Mutating a nanobody against a Faecalibacterium helix-turn-helix protein

The target is a helix-turn-helix protein from Faecalibacterium, possibly a single domain of it: MNFNIKKAKCALVRSGKTQVQLSRELILSRPCISRAMNGGSITNNTARRIASALGVTEESLLEDGKEY

The starting nanobody, numbered sequentially rather than by an antibody scheme, is: EVQLQESGGGLVQAGGSLRLSCAASGSTSSIYLYGWYRQAPGKQREVVAVITNDDSKNYVDSVKGRFTISRDNAKNTVYLQMNSLKPEDTAVYYCNVERGGGSNGEEWGKGTLVTVSS

A model of the two together, with the target as the first chain:
Amino acid sequence: MNFNIKKAKCALVRSGKTQVQLSRELILSRPCISRAMNGGSITNNTARRIASALGVTEESLLEDGKEY
Amino acid sequence: EVQLQESGGGLVQAGGSLRLSCAASGSTSSIYLYGWYRQAPGKQREVVAVITNDDSKNYVDSVKGRFTISRDNAKNTVYLQMNSLKPEDTAVYYCNVERGGGSNGEEWGKGTLVTVSS
């Protein structure tokens, strides 16, 4: 599963959290959070946990019907 | 600007239980994240459990199902209920708080020793 970079970055800004704060809150490595925020491949469980921490749905962070 | 007071450590037999407490005072309204960390002799400090100000909880895999983090908002206190303790849980346990936004918004407790004998 891959986040849309612009949507993920927007959600992060609106949450008021930093990537370090997400890493600590979710007990996920900083490289894992960075990979997610840069559109890298993540598991469905990781995507769900990040979206929840940002106060949004997984669907709101995905590409609109396009991967590429 | 946040002071932390820990209690509840001690010596316990394997299979036993302990409850750690960490009372926070000072600028507590800005606390976004409470955490328990531990450091065994000769090892790096590692995260055990964290809880957000909205009660989202996360645990390191080695303690899932055995440890429970909780908080009492009225007392600004975070707890770690440790059940089914094992000798490998022996460590100094530290309370940590993070206030929102700042690189200087982190405070650590002094630590409390937990010893689990077989």

All structures and binding outcomes here are computational estimates, and none has been measured.

The first design carries E98R in the nanobody's CDR3, and it is a poorer predicted binder than the starting sequence. The mutation reverses a charge, but neither version has a reliable position on the target, so no contact explains the difference. The starting nanobody remains the parent sequence, the best so far and the one from which new designs are made.

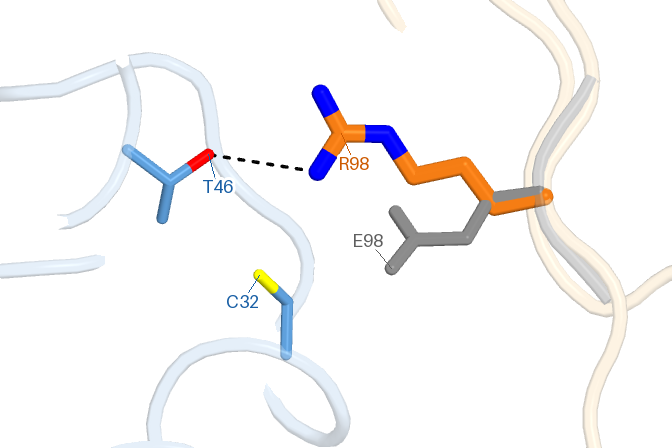
E98R is shown in an overlay with target C32 and T46, with the old side chain gray, the new one orange and the target residues blue. Dashes in these pictures mark polar contacts in a single prediction; the description keeps to bonds found in a majority of the models.

With V50I+N58Y+R99S, predicted affinity decreases. CDR2 gains a slightly larger aliphatic side chain and an aromatic ring in place of an amide, while CDR3 loses a positive charge. The binding mode is uncertain before and after, and the three effects cannot be separated.

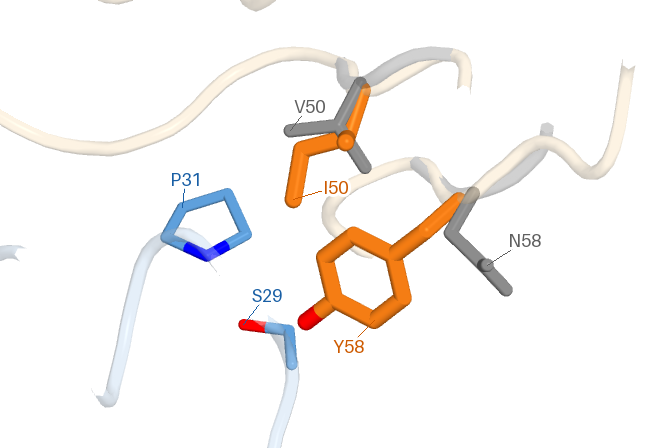
An overlay shows N58Y and V50I with target S29 and P31.

V50L, alone in CDR2, is predicted to destabilize the complex. Leucine keeps the position hydrophobic while reaching farther than valine, but without a dependable model of the interface the cause is unclear.

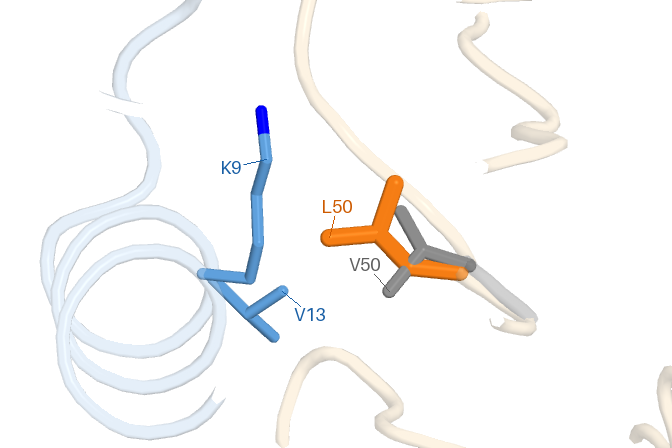
An overlay shows V50L with target K9 and V13.

Y59K, also in CDR2, gives a poorer predicted binder. A flexible, positively charged side chain replaces an aromatic one, and the nanobody still has no well-defined site from which to read an explanation. The parent sequence is unchanged.

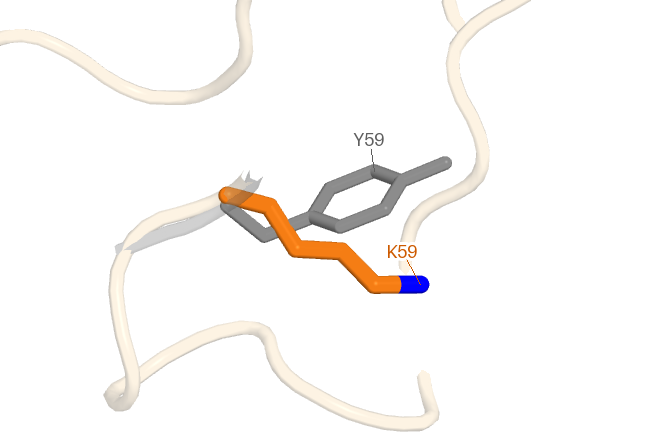
Y59K is shown in an overlay, with no target residue close enough to draw.

Next comes E106Q in CDR3, and predicted affinity increases. The nanobody now takes up a credible position, with its Q106 resting against R24 in a target helix. Glutamine is about the size of glutamate but neutral, which suggests that the charge or hydrogen-bonding pattern at this position matters more than its bulk. The contact alone does not explain the gain, since glutamate would ordinarily be a good partner for arginine. E106Q is carried into the parent sequence.

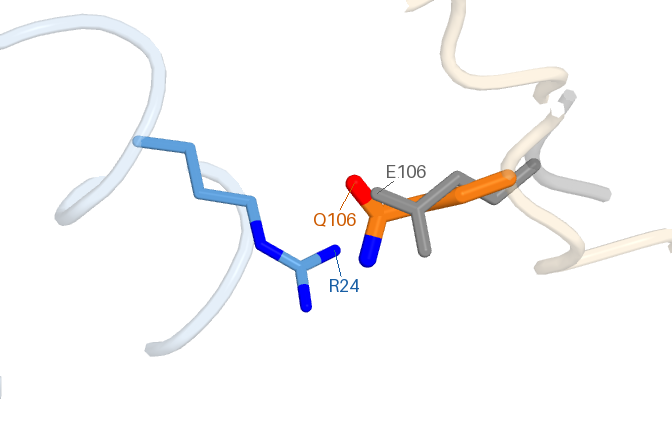
E106Q is shown with target R24.

E98R is tried on this new background, where it is predicted to destabilize the complex severely. In the parent sequence, binder E98 lies against target R24 and forms a salt bridge with it. With arginine there, the model no longer places the nanobody reliably. A likely reason is that an attractive pair becomes two large, positively charged side chains competing for the same space.

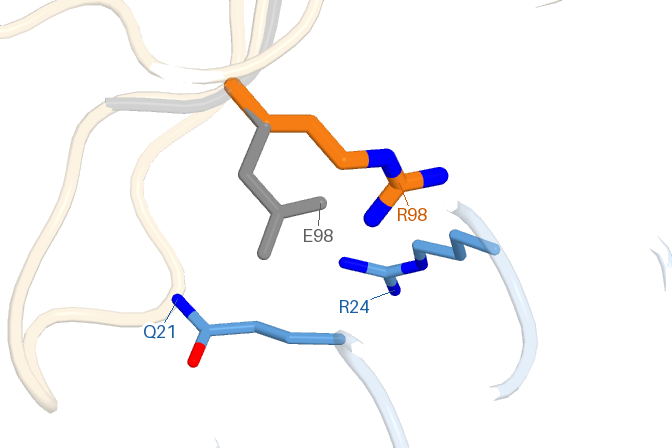
E98R is laid onto the parent complex, with target Q21 and R24.

L33W+V50Y makes a much poorer predicted binder. L33 in CDR1 normally sits against target R24 and E25, and V50 in CDR2 against target E25 and I27. After both become large aromatics, no convincing binding mode remains. The smaller aliphatic residues probably fit closely against the target's isoleucine and the carbon stems of its charged side chains, leaving little room for rings, although either mutation could be responsible.

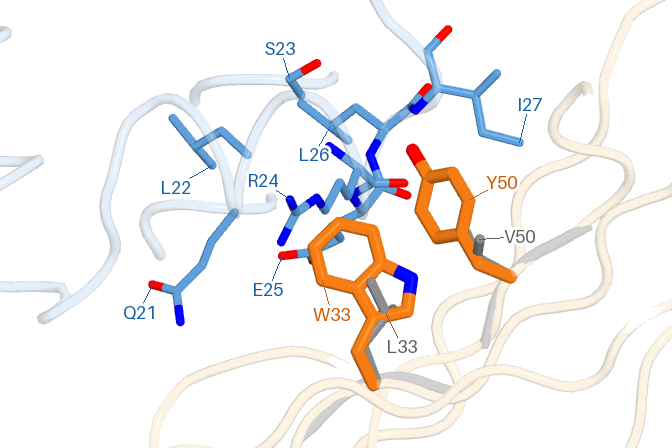
L33W+V50Y is laid onto the parent complex, with target residues Q21 through I27.

The CDR3 pair E98T+G100R is predicted to stabilize the complex. Binder position 98 gives up its salt bridge and packing with target R24, and the shorter threonine forms a hydrogen bond to that arginine instead. Binder G100 has no consistent target contact, and its replacement, R100, only grazes target Q21. New hydrogen bonds also appear at unchanged positions: from binder Y32 to the backbone of target Q21, from the backbone of binder R99 to target Q21, and from binder N104 to target T18.

The loop may be settling more closely onto the target, so that several neutral hydrogen bonds outweigh the lost charge pair. Neither mutation is tested alone, so the credit belongs to the pair. The parent sequence becomes E98T+G100R+E106Q.

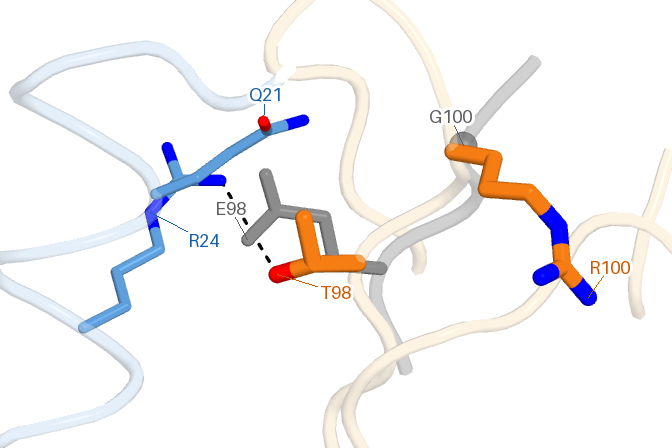
E98T+G100R is shown with target Q21 and R24.

N104D in CDR3 leaves predicted affinity essentially unchanged. Binder N104 hydrogen-bonds to target T18, lies against T18 and V20, and uses its backbone to bond to target R24. Aspartate has a similar shape but lacks the amide's hydrogen-bond donor, and it merely brushes R24. The bond from the binder's R99 backbone to target Q21 also disappears. These losses do not explain the even outcome, though attraction between the new negative charge and target R24 might compensate. The parent sequence keeps N104.

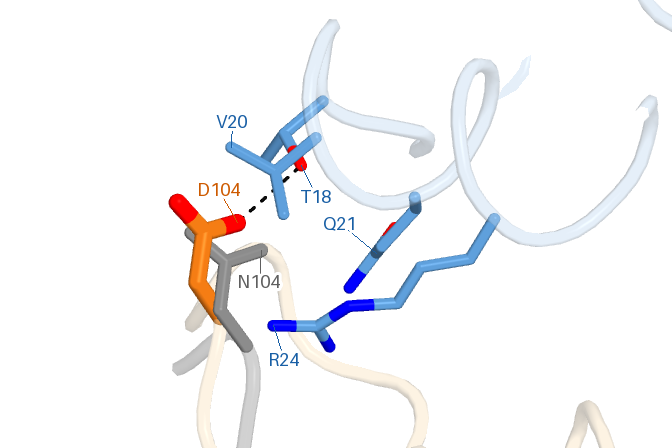
N104D is shown with target T18, V20, Q21 and R24.

Predicted affinity decreases sharply with T98Y. The parent's threonine hydrogen-bonds to target R24, whereas the tyrosine design has no trustworthy placement. Both side chains carry a hydroxyl, but tyrosine holds it at the far end of a rigid ring. Together with the arginine result, this suggests limited room at binder position 98, where the smaller glutamate and threonine are both accommodated.

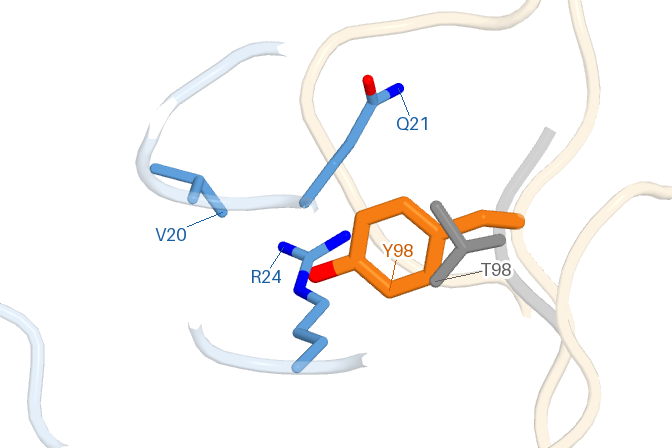
T98Y is laid onto the parent complex, with target V20, Q21 and R24.

Y32I+N104G+Q106G is a far poorer predicted binder than the parent sequence. Before the change, Y32 in CDR1 touches target Q21 and bonds to its backbone, binder N104 engages target T18, V20 and R24, and binder Q106 leans on R24. Afterward, the arrangement of the complex is uncertain. The two glycines remove contacting side chains and may make CDR3 too flexible, but this design cannot separate their effect from that of Y32I.

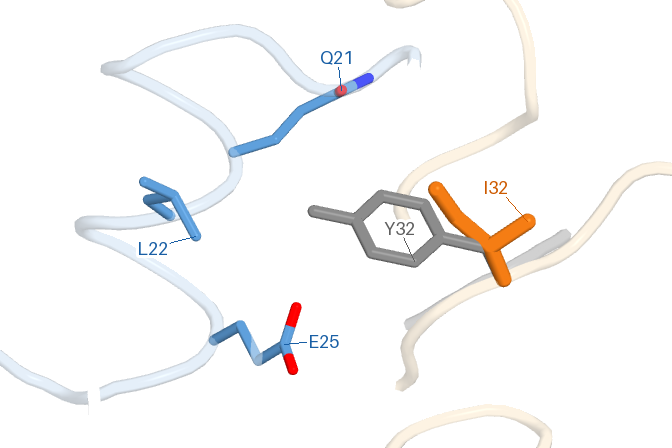
Y32I is laid onto the parent complex, with target Q21, L22 and E25.

Y32N+N104L is predicted to destabilize the complex greatly. At binder position 32, a small amide replaces the ring that lies against target Q21. At binder position 104, leucine roughly keeps asparagine's shape but cannot make its side-chain hydrogen bond to target T18. Either loss could account for the absence of a well-defined interface.

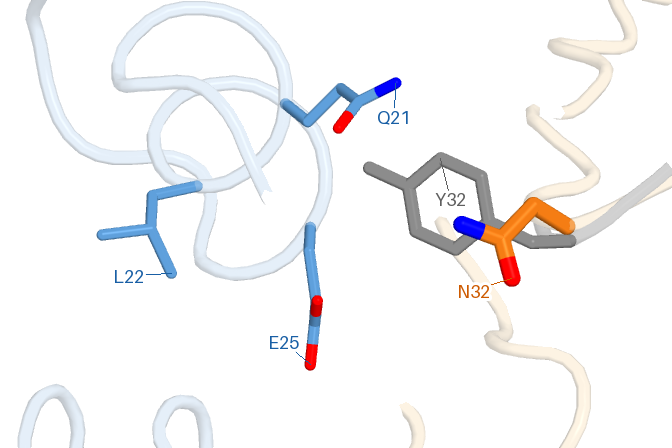
Y32N is laid onto the parent complex, with target Q21, L22 and E25.

For Y32S+L33R+T52H, predicted affinity decreases steeply. All three parent residues rest on the same target helix: Y32 on Q21, L33 on R24 and E25, and the CDR2 residue T52 on E25. The mutant cannot be positioned with confidence. An arginine at binder position 33 could in principle pair with target E25, but it would also lie near the positive target R24. That repulsion, lost packing from serine and crowding from histidine are all plausible contributors.

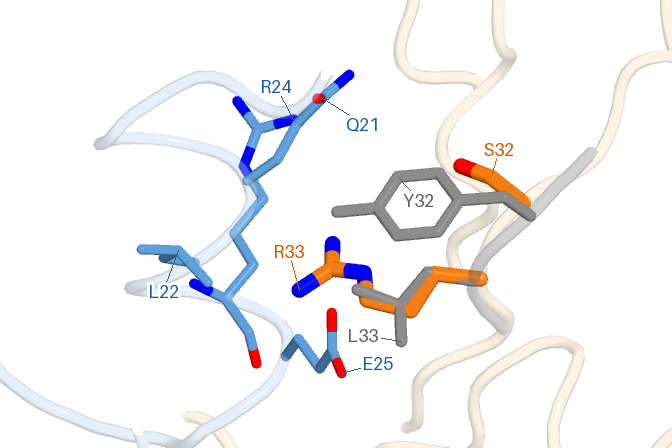
L33R and Y32S are laid onto the parent complex, with target Q21, L22, R24 and E25.

Two CDR3 mutations, G101L+N104H, yield a much poorer predicted binder. In the parent sequence the backbone of G101 hydrogen-bonds to target Q21, while N104 fits beside target T18 and V20. No dependable contacts can be assigned after the change. Glycine allows backbone shapes that leucine disfavors, and histidine is bulkier than asparagine, so either could disturb the way the loop meets the target.

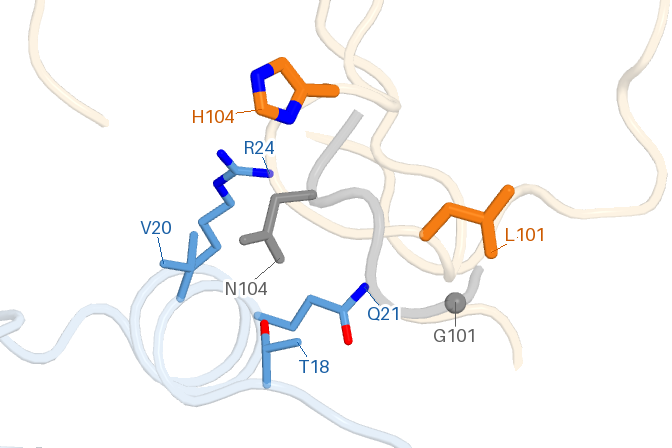
G101L+N104H is laid onto the parent complex, with target T18, V20, Q21 and R24.

Y32I+D55G+R99L is a better predicted binder. Binder I32 still rests against target Q21, though it lacks tyrosine's hydrogen bond to that residue's backbone. Position 55 in CDR2 makes no lasting target contact as either aspartate or glycine. In CDR3, the backbone bond from R99 to target Q21 is lost, and L99 gains no steady contact in return.

The contacts therefore do not explain the improvement, which might come from changes in loop shape and cannot be assigned to one mutation. Isoleucine is evidently acceptable at position 32 in this setting, which points toward the glycines as the trouble in Y32I+N104G+Q106G. Y32I, D55G and R99L all join the parent sequence.

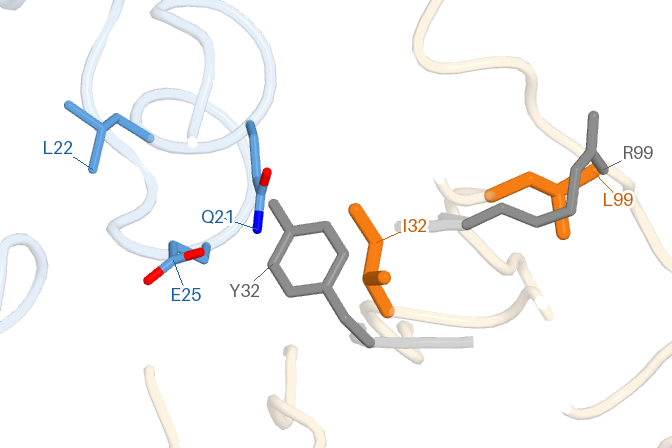
Y32I and R99L are shown with target Q21, L22 and E25.

With D54R in CDR2, the complex is predicted to be about as stable as before. Neither aspartate nor arginine keeps up any contact with the target, which probably explains why a full charge reversal matters so little here. The mutation is not carried forward.

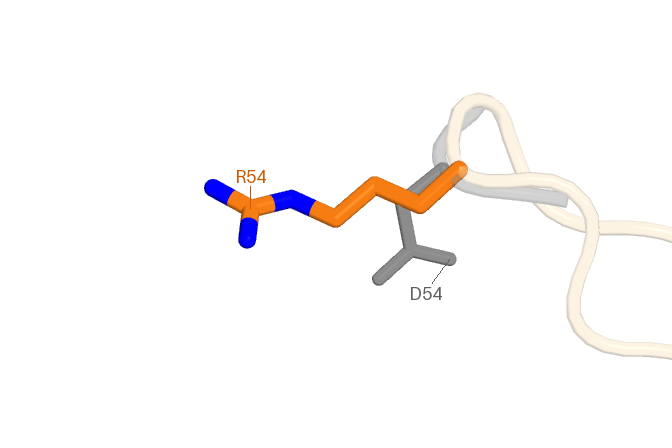
D54R is shown, with no target residue close enough to draw.

T98Y is repeated on the updated parent sequence, and predicted affinity again decreases by a wide margin. Binder T98 still hydrogen-bonds to target R24, and tyrosine again leaves the binding mode unresolved. The same result with either arginine or leucine at neighboring position 99 suggests that the difficulty lies in the ring's own fit.

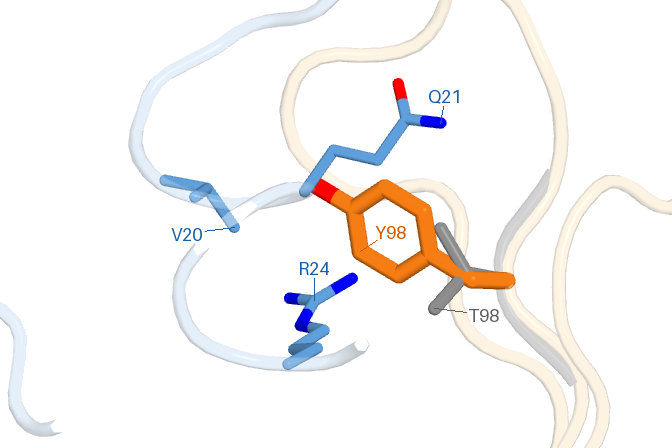
T98Y is laid onto the updated parent complex, with target V20, Q21 and R24.

T52H+T98W is predicted to destabilize the complex strongly. Two compact binder threonines, T52 against target E25 and T98 bonded to target R24, give way to rings, and the modelled interface becomes unreliable. Tryptophan fits the pattern of large residues faring badly at position 98, but T52H is never tested alone and may add to the loss.

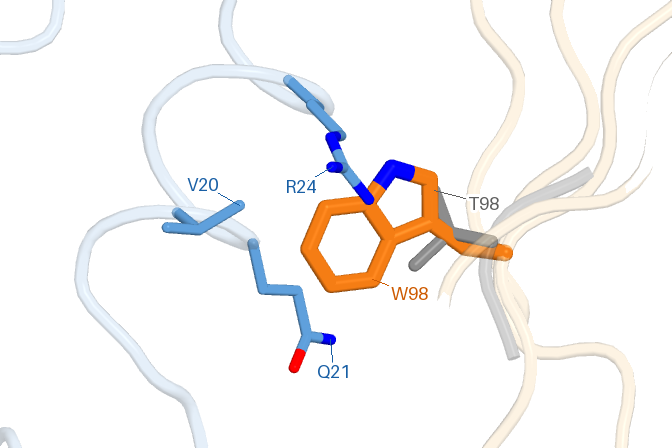
T98W is laid onto the parent complex, with target V20, Q21 and R24.

L33P+V50P+T52S produces a far poorer predicted binder. The three parent side chains together cover target R24, E25 and I27, and the mutant has no clear position on the target. Proline restricts the backbone and removes its hydrogen-bond donor, so the two prolines may distort the strands that support CDR1 and CDR2. Serine also lacks the methyl group with which threonine may touch target E25. The individual effects remain unknown, and the parent sequence stands.

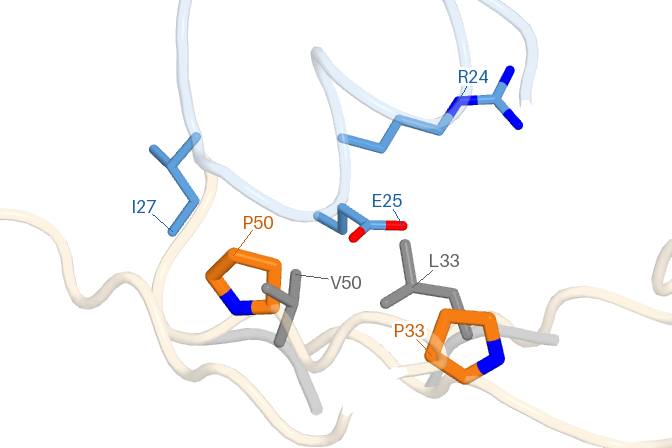
L33P and V50P are laid onto the parent complex, with target R24, E25 and I27.

The best design overall is Y32I+D55G+E98T+R99L+G100R+E106Q. It is a far better predicted binder than the starting nanobody, and its interface is modelled with moderate confidence. Its sequence is: EVQLQESGGGLVQAGGSLRLSCAASGSTSSIILYGWYRQAPGKQREVVAVITNDGSKNYVDSVKGRFTISRDNAKNTVYLQMNSLKPEDTAVYYCNVTLRGGSNGQEWGKGTLVTVSS

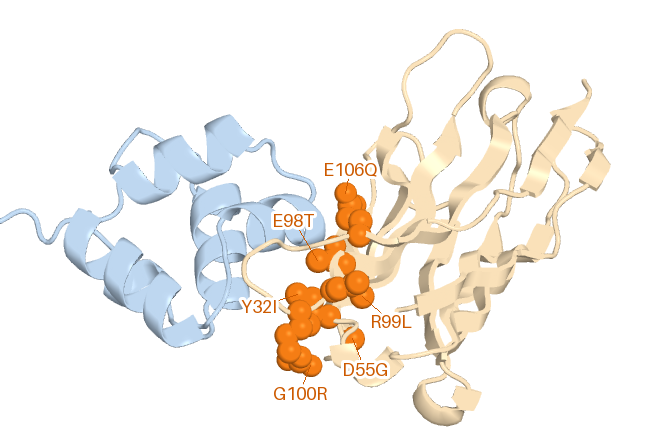
The whole final complex is shown with the target pale blue, the binder pale orange and the side chains that differ from the start as orange spheres.

The predictions favor a binder that covers the target's helical residues V20, Q21, R24, E25 and L26, together with the flanking loop residues T18 and I27. Target R24 is central, and in the best design its partners are all uncharged. Binder position 98 suits a small hydrogen-bonding residue such as threonine, with no need for a salt bridge, and position 106 does better with glutamine than glutamate. Binder N104 bonds to target R24 through its backbone while reaching target T18 and V20, and aspartate there is predicted to do about as well.

The rest of the modelled interface relies mostly on modest, nonaromatic side chains. Binder I32 meets target Q21, binder L33 meets target R24 and E25, and binder V50, T52 and the framework residue V47 together cover target E25 and I27. Binder N58 adds an amide that bonds to the backbone of target E25 and to target R49 while lying against L26 and I27. Support for these residues comes from modelled contacts and combined mutations, since none is changed alone once the interface is defined.

The predictions argue against arginine or aromatic rings at binder position 98. With less certainty about which mutation is at fault, they also disfavor designs that put bulky residues at 33, 50 and 52, prolines at 33 and 50, leucine at 101, leucine or histidine at 104, or glycines at 104 and 106. Close fit around the target helix appears to matter more than keeping any one salt bridge or hydrogen bond.